# Tuning a nanobody against an MpsC domain protein

The target is the Na+-translocating membrane potential-generating system MpsC domain-containing protein from Thermoactinomycetaceae.

Target sequence: MPAMSKGACEAKVCELFTKYHKDMVGRGTKHVRTMLSDELLLIEQDGVLTKEEQNILRFDENGRLIKDIRRRLFEAYRNRLEKEIEQVIGGTITFLAFDIQPVNEKIRVIYSVERLG

Starting nanobody, numbered sequentially along the chain: QVQLQESGGGLVQAGGSLRLSCAASGGTSGIKAMAWFRQAPGKAREFAAGIALSSGSTDYEDSVKGRFTISRDNAKNTMYLQMNSLKPEDTAVYYCAAYGIDTDPDDNYPRLTSYWGKGTQVTVSS

A model of the two together, with the target as the first chain:
């Protein structure tokens, strides 16, 4: 049996990020896109801010508080999420970046990928 | 749980001044930002002024810029709103809001949570 297709992996990773965002933040995101290649995994989430975060965005200089909270939140669930991702894609991933753009209400996560089969 | 108590509201003539206070109590060490919102009769609650506590960064709704000044006293856990040159359209219930990182005891996840006072009435007569 061939391994799960690239598109099927991408869809399952989108489901994981949607589930984790809803569980951790209390609401879903507007949209999640996943792009999986032989070397990289990119996840982009739109509409990520809560009402509380939107309220403070006007006076939170350069989104500093929002960025700090979201990085801390991500680190709290990162290990569990990454193991589930590896099970879906049949390989190992290495964390490269967590990028949050509060004004654009966007989070991007980037991993390098080593697939074993 | 953080509790907020507003004071300093009242009746004032147009052109006058008021100073609102918001005293925070109960687990205040996690508060990262505070703000004033207001709700005029028949209107939605709207942002008036806010302050980020670590940086001191502030912002104001355009209609109050130059007339309202938000400040705080860290030693007393109290935020103030100095309102000068008051106009009848400033008539509203003014609410204090605080934003803090609250950690859910069941899963230890940090979240930004908001806390609200019960409001204080400001009435500006012409």
């Amino acid at each position: 049996m061939p391994a799960m297709s690239k598109g099927a992996c991408e869809a399952k990773v989108c489901e994981l990020f949607t589930k984790y965002h809803k569980d951790m933040v209390g609401r879903g995101t507007k949209h999640v896109r996943t792009m999986l290649s032989d070397e990289l995994l990119l996840i982009e989430q739109d509409g990520v801010l809560t009402k509380e975060e939107q309220n403070i965005l006007r006076f939170d200089e350069n989104g500093r508080l929002i960025k700090d909270i979201r990085r801390r939140l991500f680190e709290a669930y990162r290990n569990r999420l990454e193991k589930e991702i590896e099970q879906v894609i049949g390989g190992t991933i290495t964390f490269l970046a967590f990028d949050i753009q509060p004004v654009n209400e966007k989070i991007r996560v980037i991993y390098s990928v080593e697939r074993l089969g | 749980q953080v509790q907020l108590q507003e004071s300093g509201g009242g009746l004032v003539q147009a052109g006058g001044s008021l100073r609102l206070s918001c005293a925070a109590s109960g687990g205040t060490s996690g508060i990262k930002a505070m703000a004033w919102f207001r709700q005029a009769p028949g209107k939605a609650r709207e942002f008036a002024a806010g302050i980020a506590l670590s940086s001191g960064s502030t912002d104001y709704e355009d209609s109050v810029k130059g007339r309202f000044t938000i400040s705080r006293d860290n030693a007393k856990n109290t935020m103030y709103l100095q309102m000068n040159s008051l106009k009848p359209e400033d008539t509203a219930v003014y609410y204090c809001a605080a934003y803090g990182i609250d950690t859910d005891p069941d899963d230890n996840y940090p979240r930004l949570t908001s806390y609200w006072g019960k409001g204080t009435q400001v009435t500006v007569s012409s």

Every structure and binding outcome here is computed, and none has been measured.

## CDR3 around target E52

Carrying S55R, Y99R and L112F, the binder is predicted to bind more weakly than the starting design, our initial reference. In that design, CDR3 residue Y99 lies against target E52, N55 and I56 and hydrogen-bonds to N55. Binder L112 nestles among target E52, E53, I56 and I69, while S55 in CDR2 only grazes target E61 and R64. The candidate has no reliable pose. Losing the tyrosine ring or crowding the leucine's site could be responsible, but the changes can't be separated.

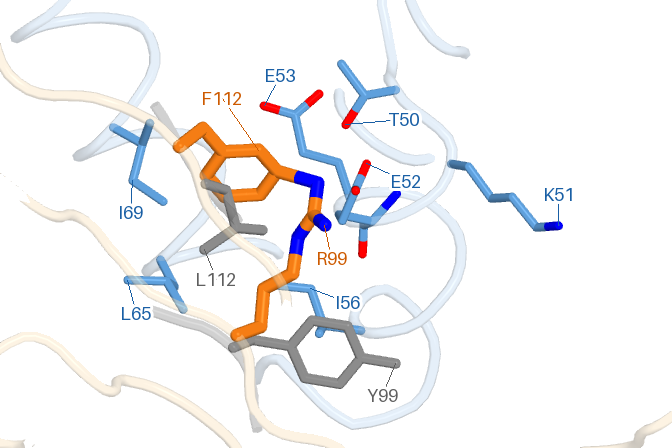
L112F and Y99R laid onto the earlier pose near target E52, E53, I56 and I69, with old side chains gray, new ones orange and target residues blue. In every panel, a dashed line is a polar contact in that particular model; the description keeps to bonds found in a majority of the models.

Under S114E, predicted binding to the target is impaired. The CDR3 serine touches target E52 and hydrogen-bonds to it, whereas the glutamate candidate finds no dependable placement. I suspect a longer side chain fits poorly here, and this one also brings a negative charge beside another. The starting design remains the reference.

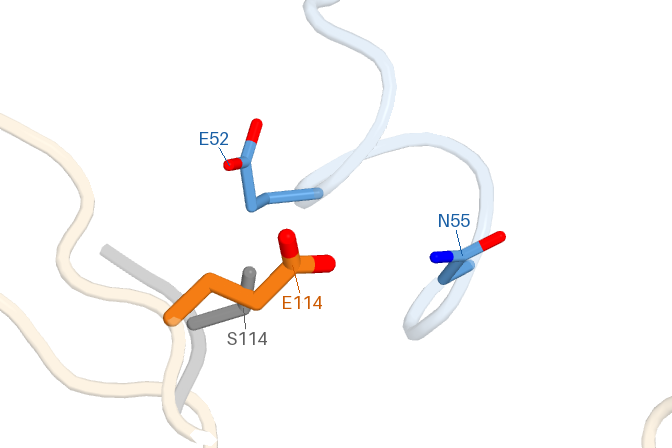
S114E laid onto the earlier pose beside target E52 and N55.

## CDR2 and CDR3 along the target helices

If I had to sum up the prediction for A52T with S57P in a word, it'd be better. Both sit in CDR2. Binder A52 hardly reaches target F59, but the larger threonine rests against it. Proline, lacking a hydroxyl, gives up the hydrogen bond from binder S57 to the F59 backbone and only brushes target F59 and E61.

Elsewhere, binder K32 reaches target I69, and binder P110 trades target R72 for A76 and a backbone hydrogen bond to Y77. Binder R111 loses its bond to target M24, and L112 leaves target E52. Better packing on F59 is a plausible, unisolated cause of the gain. This candidate becomes the reference.

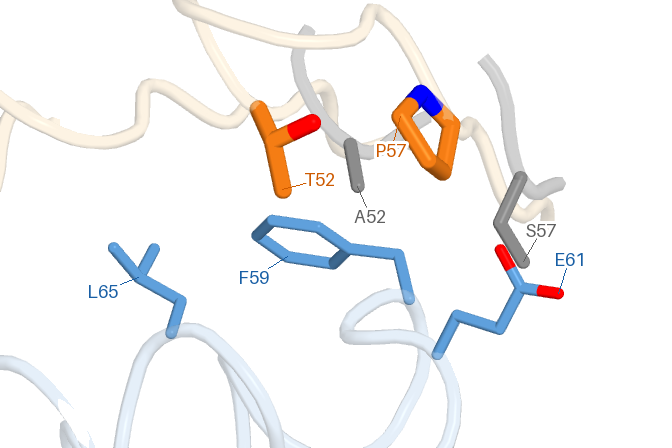
A52T and S57P with target F59, E61 and L65.

For the binder in complex with the target, M34L, Y109R and R111Y together are predicted to reduce affinity sharply. In the reference, CDR3 residue Y109 lies on target A76, Y77 and R80, and binder R111 hydrogen-bonds to the backbone of target D23. M34 in CDR1 has only marginal contact with target F59. No trustworthy pose emerges. An arginine at binder position 109 may be repelled by target R80, though the other changes could also contribute.

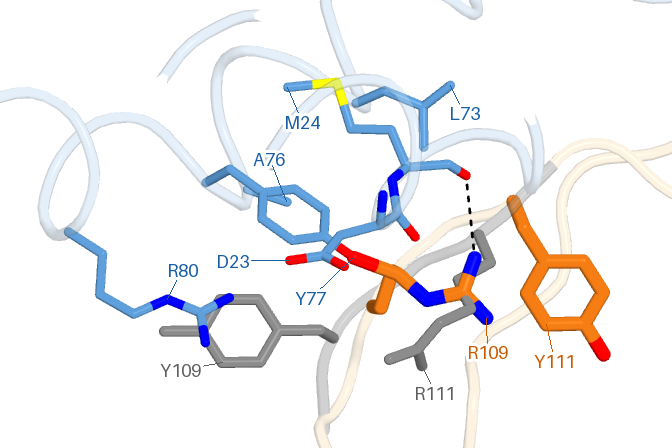
Y109R and R111Y with target D23, M24, A76, Y77 and R80.

Modeling suggests that with I51L, D59E and S114K, the binder loses much of its affinity. Beforehand, D59 in CDR2 sits against target R58 and F59, while binder I51 skims target F59 and binder S114 skims target E52. Afterward, the binder can't be placed with confidence. Lysine looks like a natural partner for E52, but that possible charge pair doesn't rescue this combination.

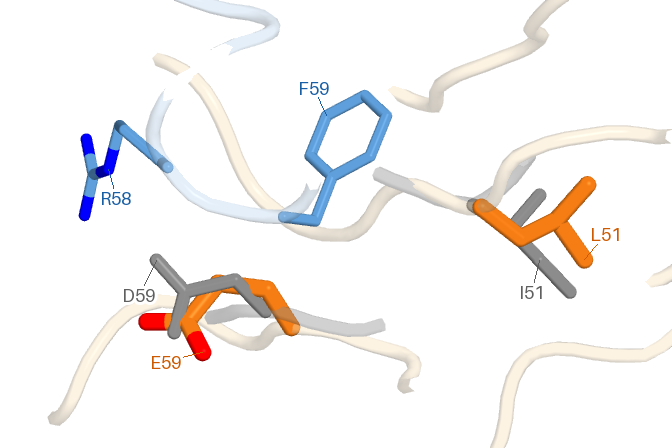
D59E and I51L near target R58 and F59.

The candidate with Y109H and R111Y has far lower predicted affinity than the reference. Histidine puts a smaller, more polar ring where binder Y109 covers target A76, Y77 and R80, and tyrosine removes the arginine that bonds to the target D23 backbone. The pose is again unresolved. Binder M34 is intact this time, so the CDR3 pair is enough to cause a large loss.

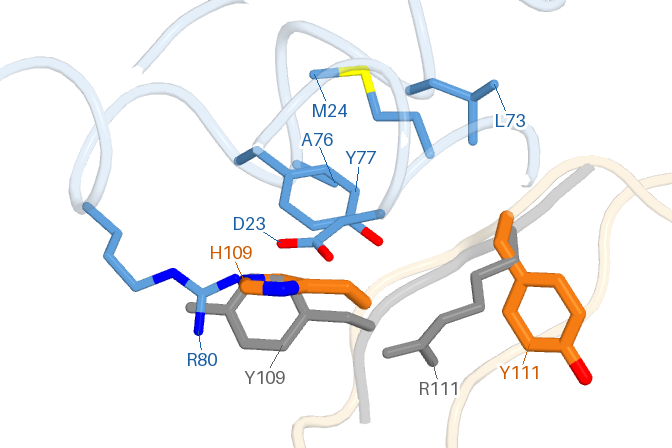
Y109H and R111Y laid onto the earlier pose near target D23, M24, Y77 and R80.

Carrying I101Y, Y109Q and R111W, the binder is expected to be a much weaker binder than the reference. This disturbs the same CDR3 contacts and also puts a bulky ring where binder I101 meets target I69 and R72. There is no convincing pose to inspect. Position 109 may need a more hydrophobic side chain, but binder R111 has changed alongside it every time, so that is only an inference.

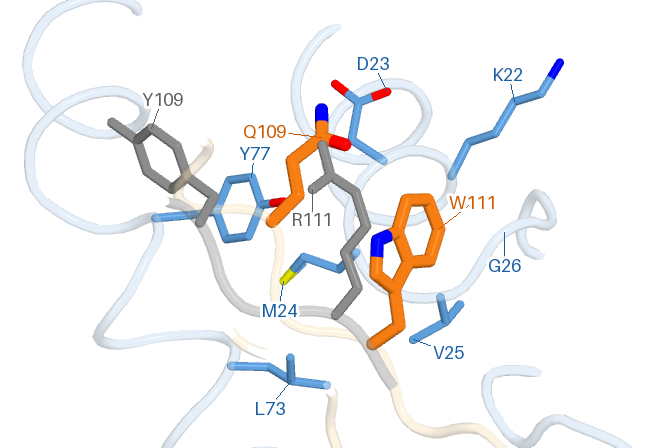
Y109Q and R111W with target D23, M24, V25, L73 and Y77.

With G30S, I101L and D102E, modeled binding is impaired. Binder positions 30 in CDR1 and 102 in CDR3 make no consistent target contact before or after. Leucine at 101 keeps target I69 but loses R72. Binder L112 picks up target E52 and I56, but K32 leaves target I69, P110 loses its bond to target Y77, and framework E61 loses its salt bridge to target R58. Isoleucine's branching may suit this spot better, although the other changes could alter loop shape. The reference is still the A52T and S57P design.

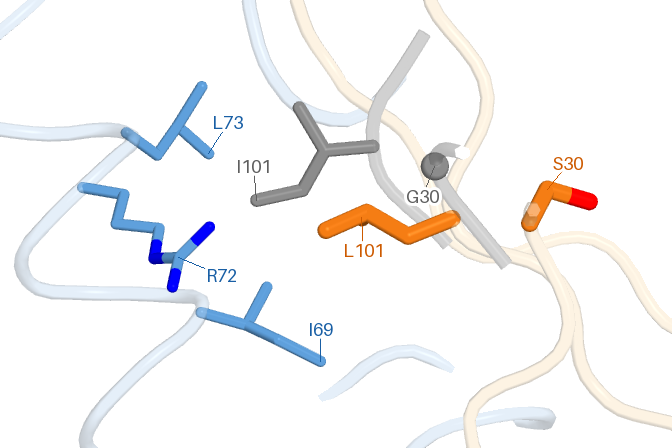
I101L and G30S, shown with target I69, R72 and L73.

My one-word summary of the prediction for P57S, N108R and Y109L is better. Returning binder position 57 to serine restores the hydrogen bond to the target F59 backbone. Position 108 in CDR3 has no lasting target contact as either residue. Binder L109 lets go of target A76 but keeps Y77 and R80, so an aromatic ring isn't required there. The restored bond may help, though no change can take sole credit. All three carry forward into the new reference, along with T52.

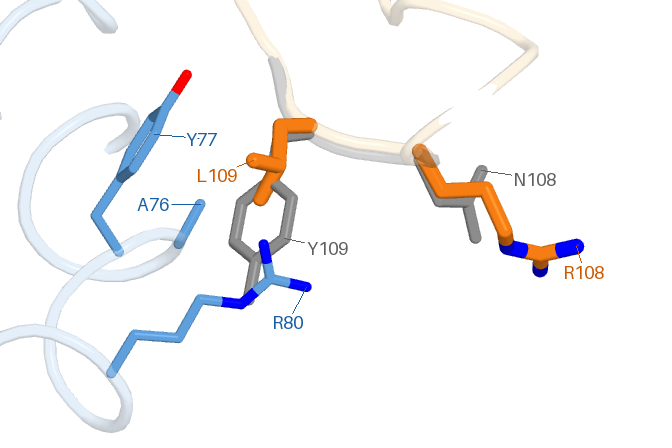
Y109L and N108R, shown with target A76, Y77 and R80.

## CDR1 at target I56, L65 and I69

In the modeled complex, K32Y is an affinity-enhancing change. The CDR1 lysine lies against target L65 and I69. Tyrosine keeps those contacts and extends to target I56, while binder L112 gains target L73. An aromatic ring probably covers this hydrophobic patch better than a flexible, charged side chain does. Here the gain belongs to a single change, and the candidate becomes the reference.

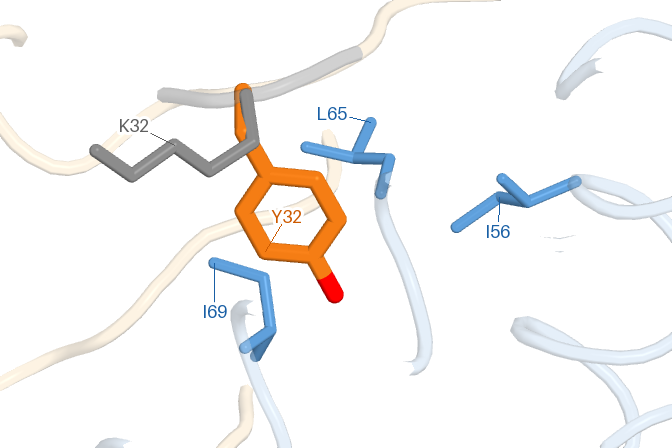
K32Y against target I56, L65 and I69.

Modeling suggests that upon Y32W, the binder loses affinity. Tryptophan meets the same target residues, I56, L65 and I69, so the differences lie elsewhere. Binder E61 regains its salt bridge to target R58 and I101 reaches target L73, but S57 loses its bond to target F59 and L112 comes off L73. My reading is that the larger ring shifts the binder without covering more of the patch. Y32 stays.

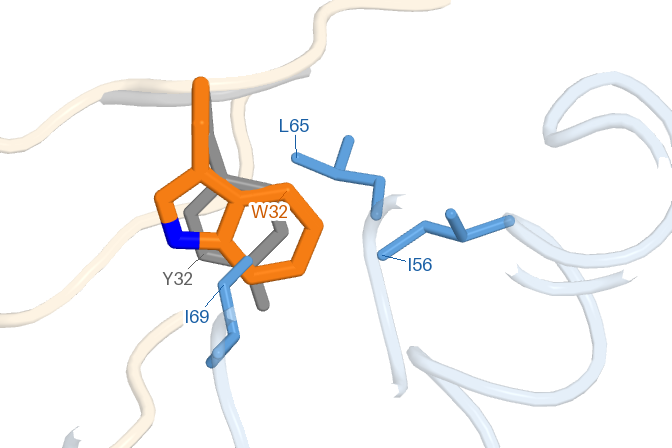
Y32W against target I56, L65 and I69.

## The CDR3 loop and the interface edges

For P110Y, predicted target affinity is much lower than the reference's. The CDR3 proline tucks against target L73, A76 and Y77, and its backbone hydrogen-bonds to Y77. With tyrosine, no credible pose is found. Proline's compact, rigid ring likely both fits this surface and holds the loop in shape.

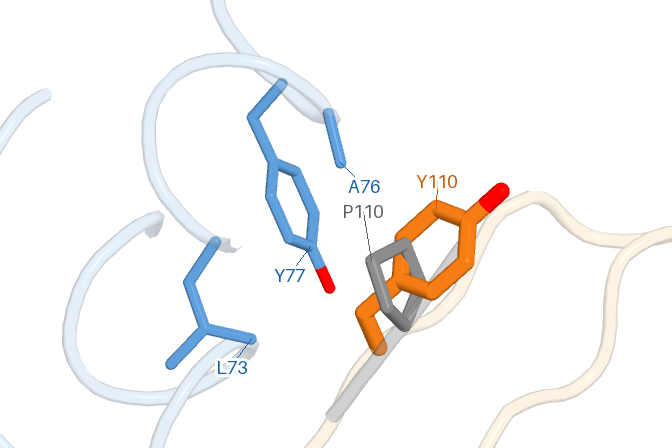
P110Y with target L73, A76 and Y77.

Carrying Y99F and L109F, the binder probably binds more weakly than the reference, going by the model. Binder F99 still touches target E52 and I56, and F109 still touches target Y77 and R80. The contacts don't explain the loss, and either the missing hydroxyl or the bulkier residue at 109 could matter.

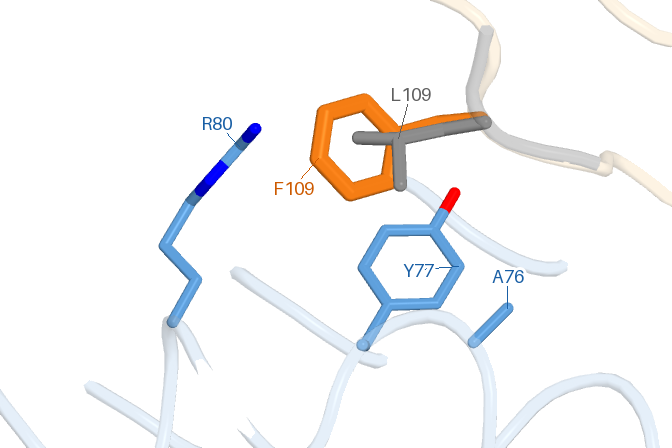
L109F with target A76, Y77 and R80.

Under R111Y and S114Y, binding is predicted to be impaired. Binder Y111 rests on target M24 but gives up arginine's hydrogen bond to the target D23 backbone, and Y114 touches target E52 as serine does. The new packing may not repay the lost bond. Tyrosine at 111 does allow a pose here, which hints that the accompanying changes at 109 contributed to the earlier, larger losses, though the reference has changed since.

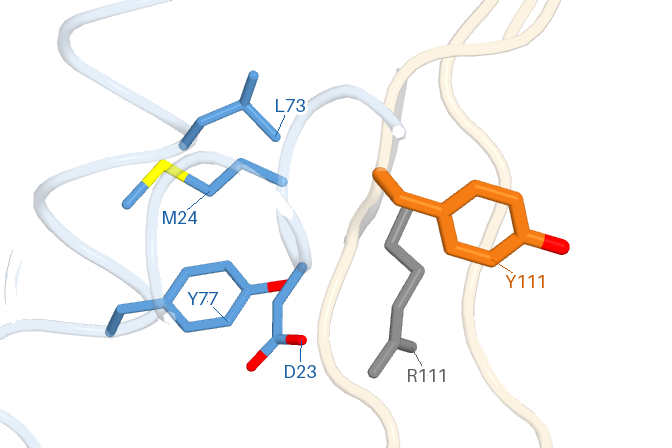
R111Y with target D23, M24, L73 and Y77.

In a word, the prediction for S55W with D107Q is worse. Binder S55 only grazes target R64, whereas tryptophan lies against R64 and L65. Binder position 107 stays at the fringe of target R80 as either residue. Meanwhile, binder S57 and R111 lose their hydrogen bonds to the target backbone at F59 and D23. Added bulk at the edge may displace more useful contacts, so the reference stands.

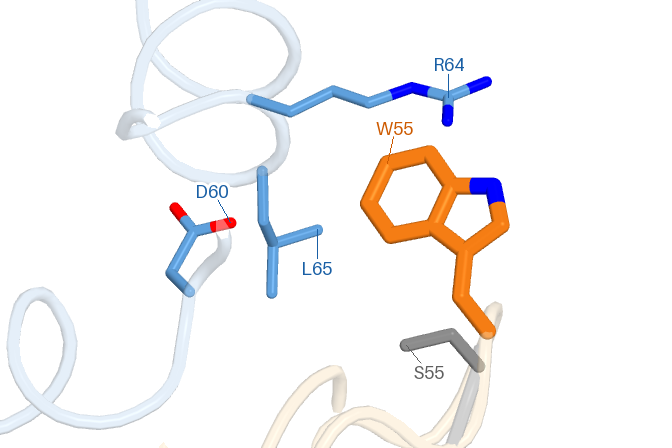
S55W with target D60, R64 and L65.

## What the target wants from a binder

The best design carries K32Y, A52T, N108R and Y109L. It is predicted to bind far better than the start, with moderate confidence in the modeled interface.

Its sequence: QVQLQESGGGLVQAGGSLRLSCAASGGTSGIYAMAWFRQAPGKAREFAAGITLSSGSTDYEDSVKGRFTISRDNAKNTMYLQMNSLKPEDTAVYYCAAYGIDTDPDDRLPRLTSYWGKGTQVTVSS

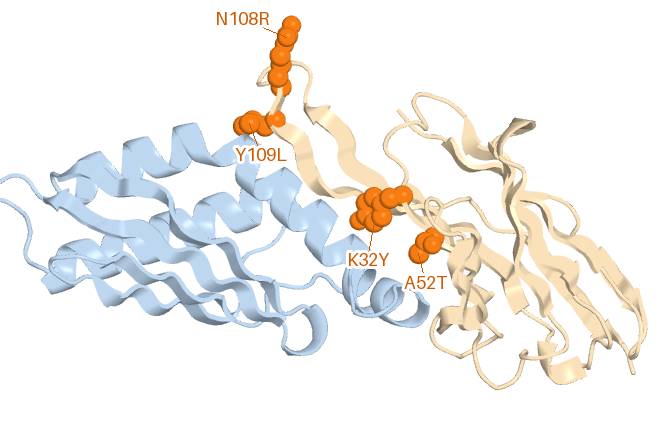
The final complex, with the target pale blue, the binder pale orange and side chains that differ from the start as orange spheres.

The predictions favor well-fitted coverage of the target's helices. The clearest evidence is for tyrosine at binder position 32, over target I56, L65 and I69, and proline at 110, against target L73, A76 and Y77. Binder A33, F47, T52 and D59 surround target F59. In CDR3, the favored design has Y99 on target E52 and I56, I101 on I69, L109 on Y77 and R80, and L112 on V25, E53 and L73. Support for these comes from contacts and grouped changes, so it is less direct.

The predictions also favor keeping the hydrogen bonds from binder S57, R111 and L112 to the target backbone at F59, D23 and M24, respectively, and a small serine at 114 beside target E52. They argue against tryptophan at binder position 32, tyrosine at 110 and glutamate at 114. More tentatively, they disfavor polar or charged residues at 109, aromatic replacements for R111 and extra bulk at 55.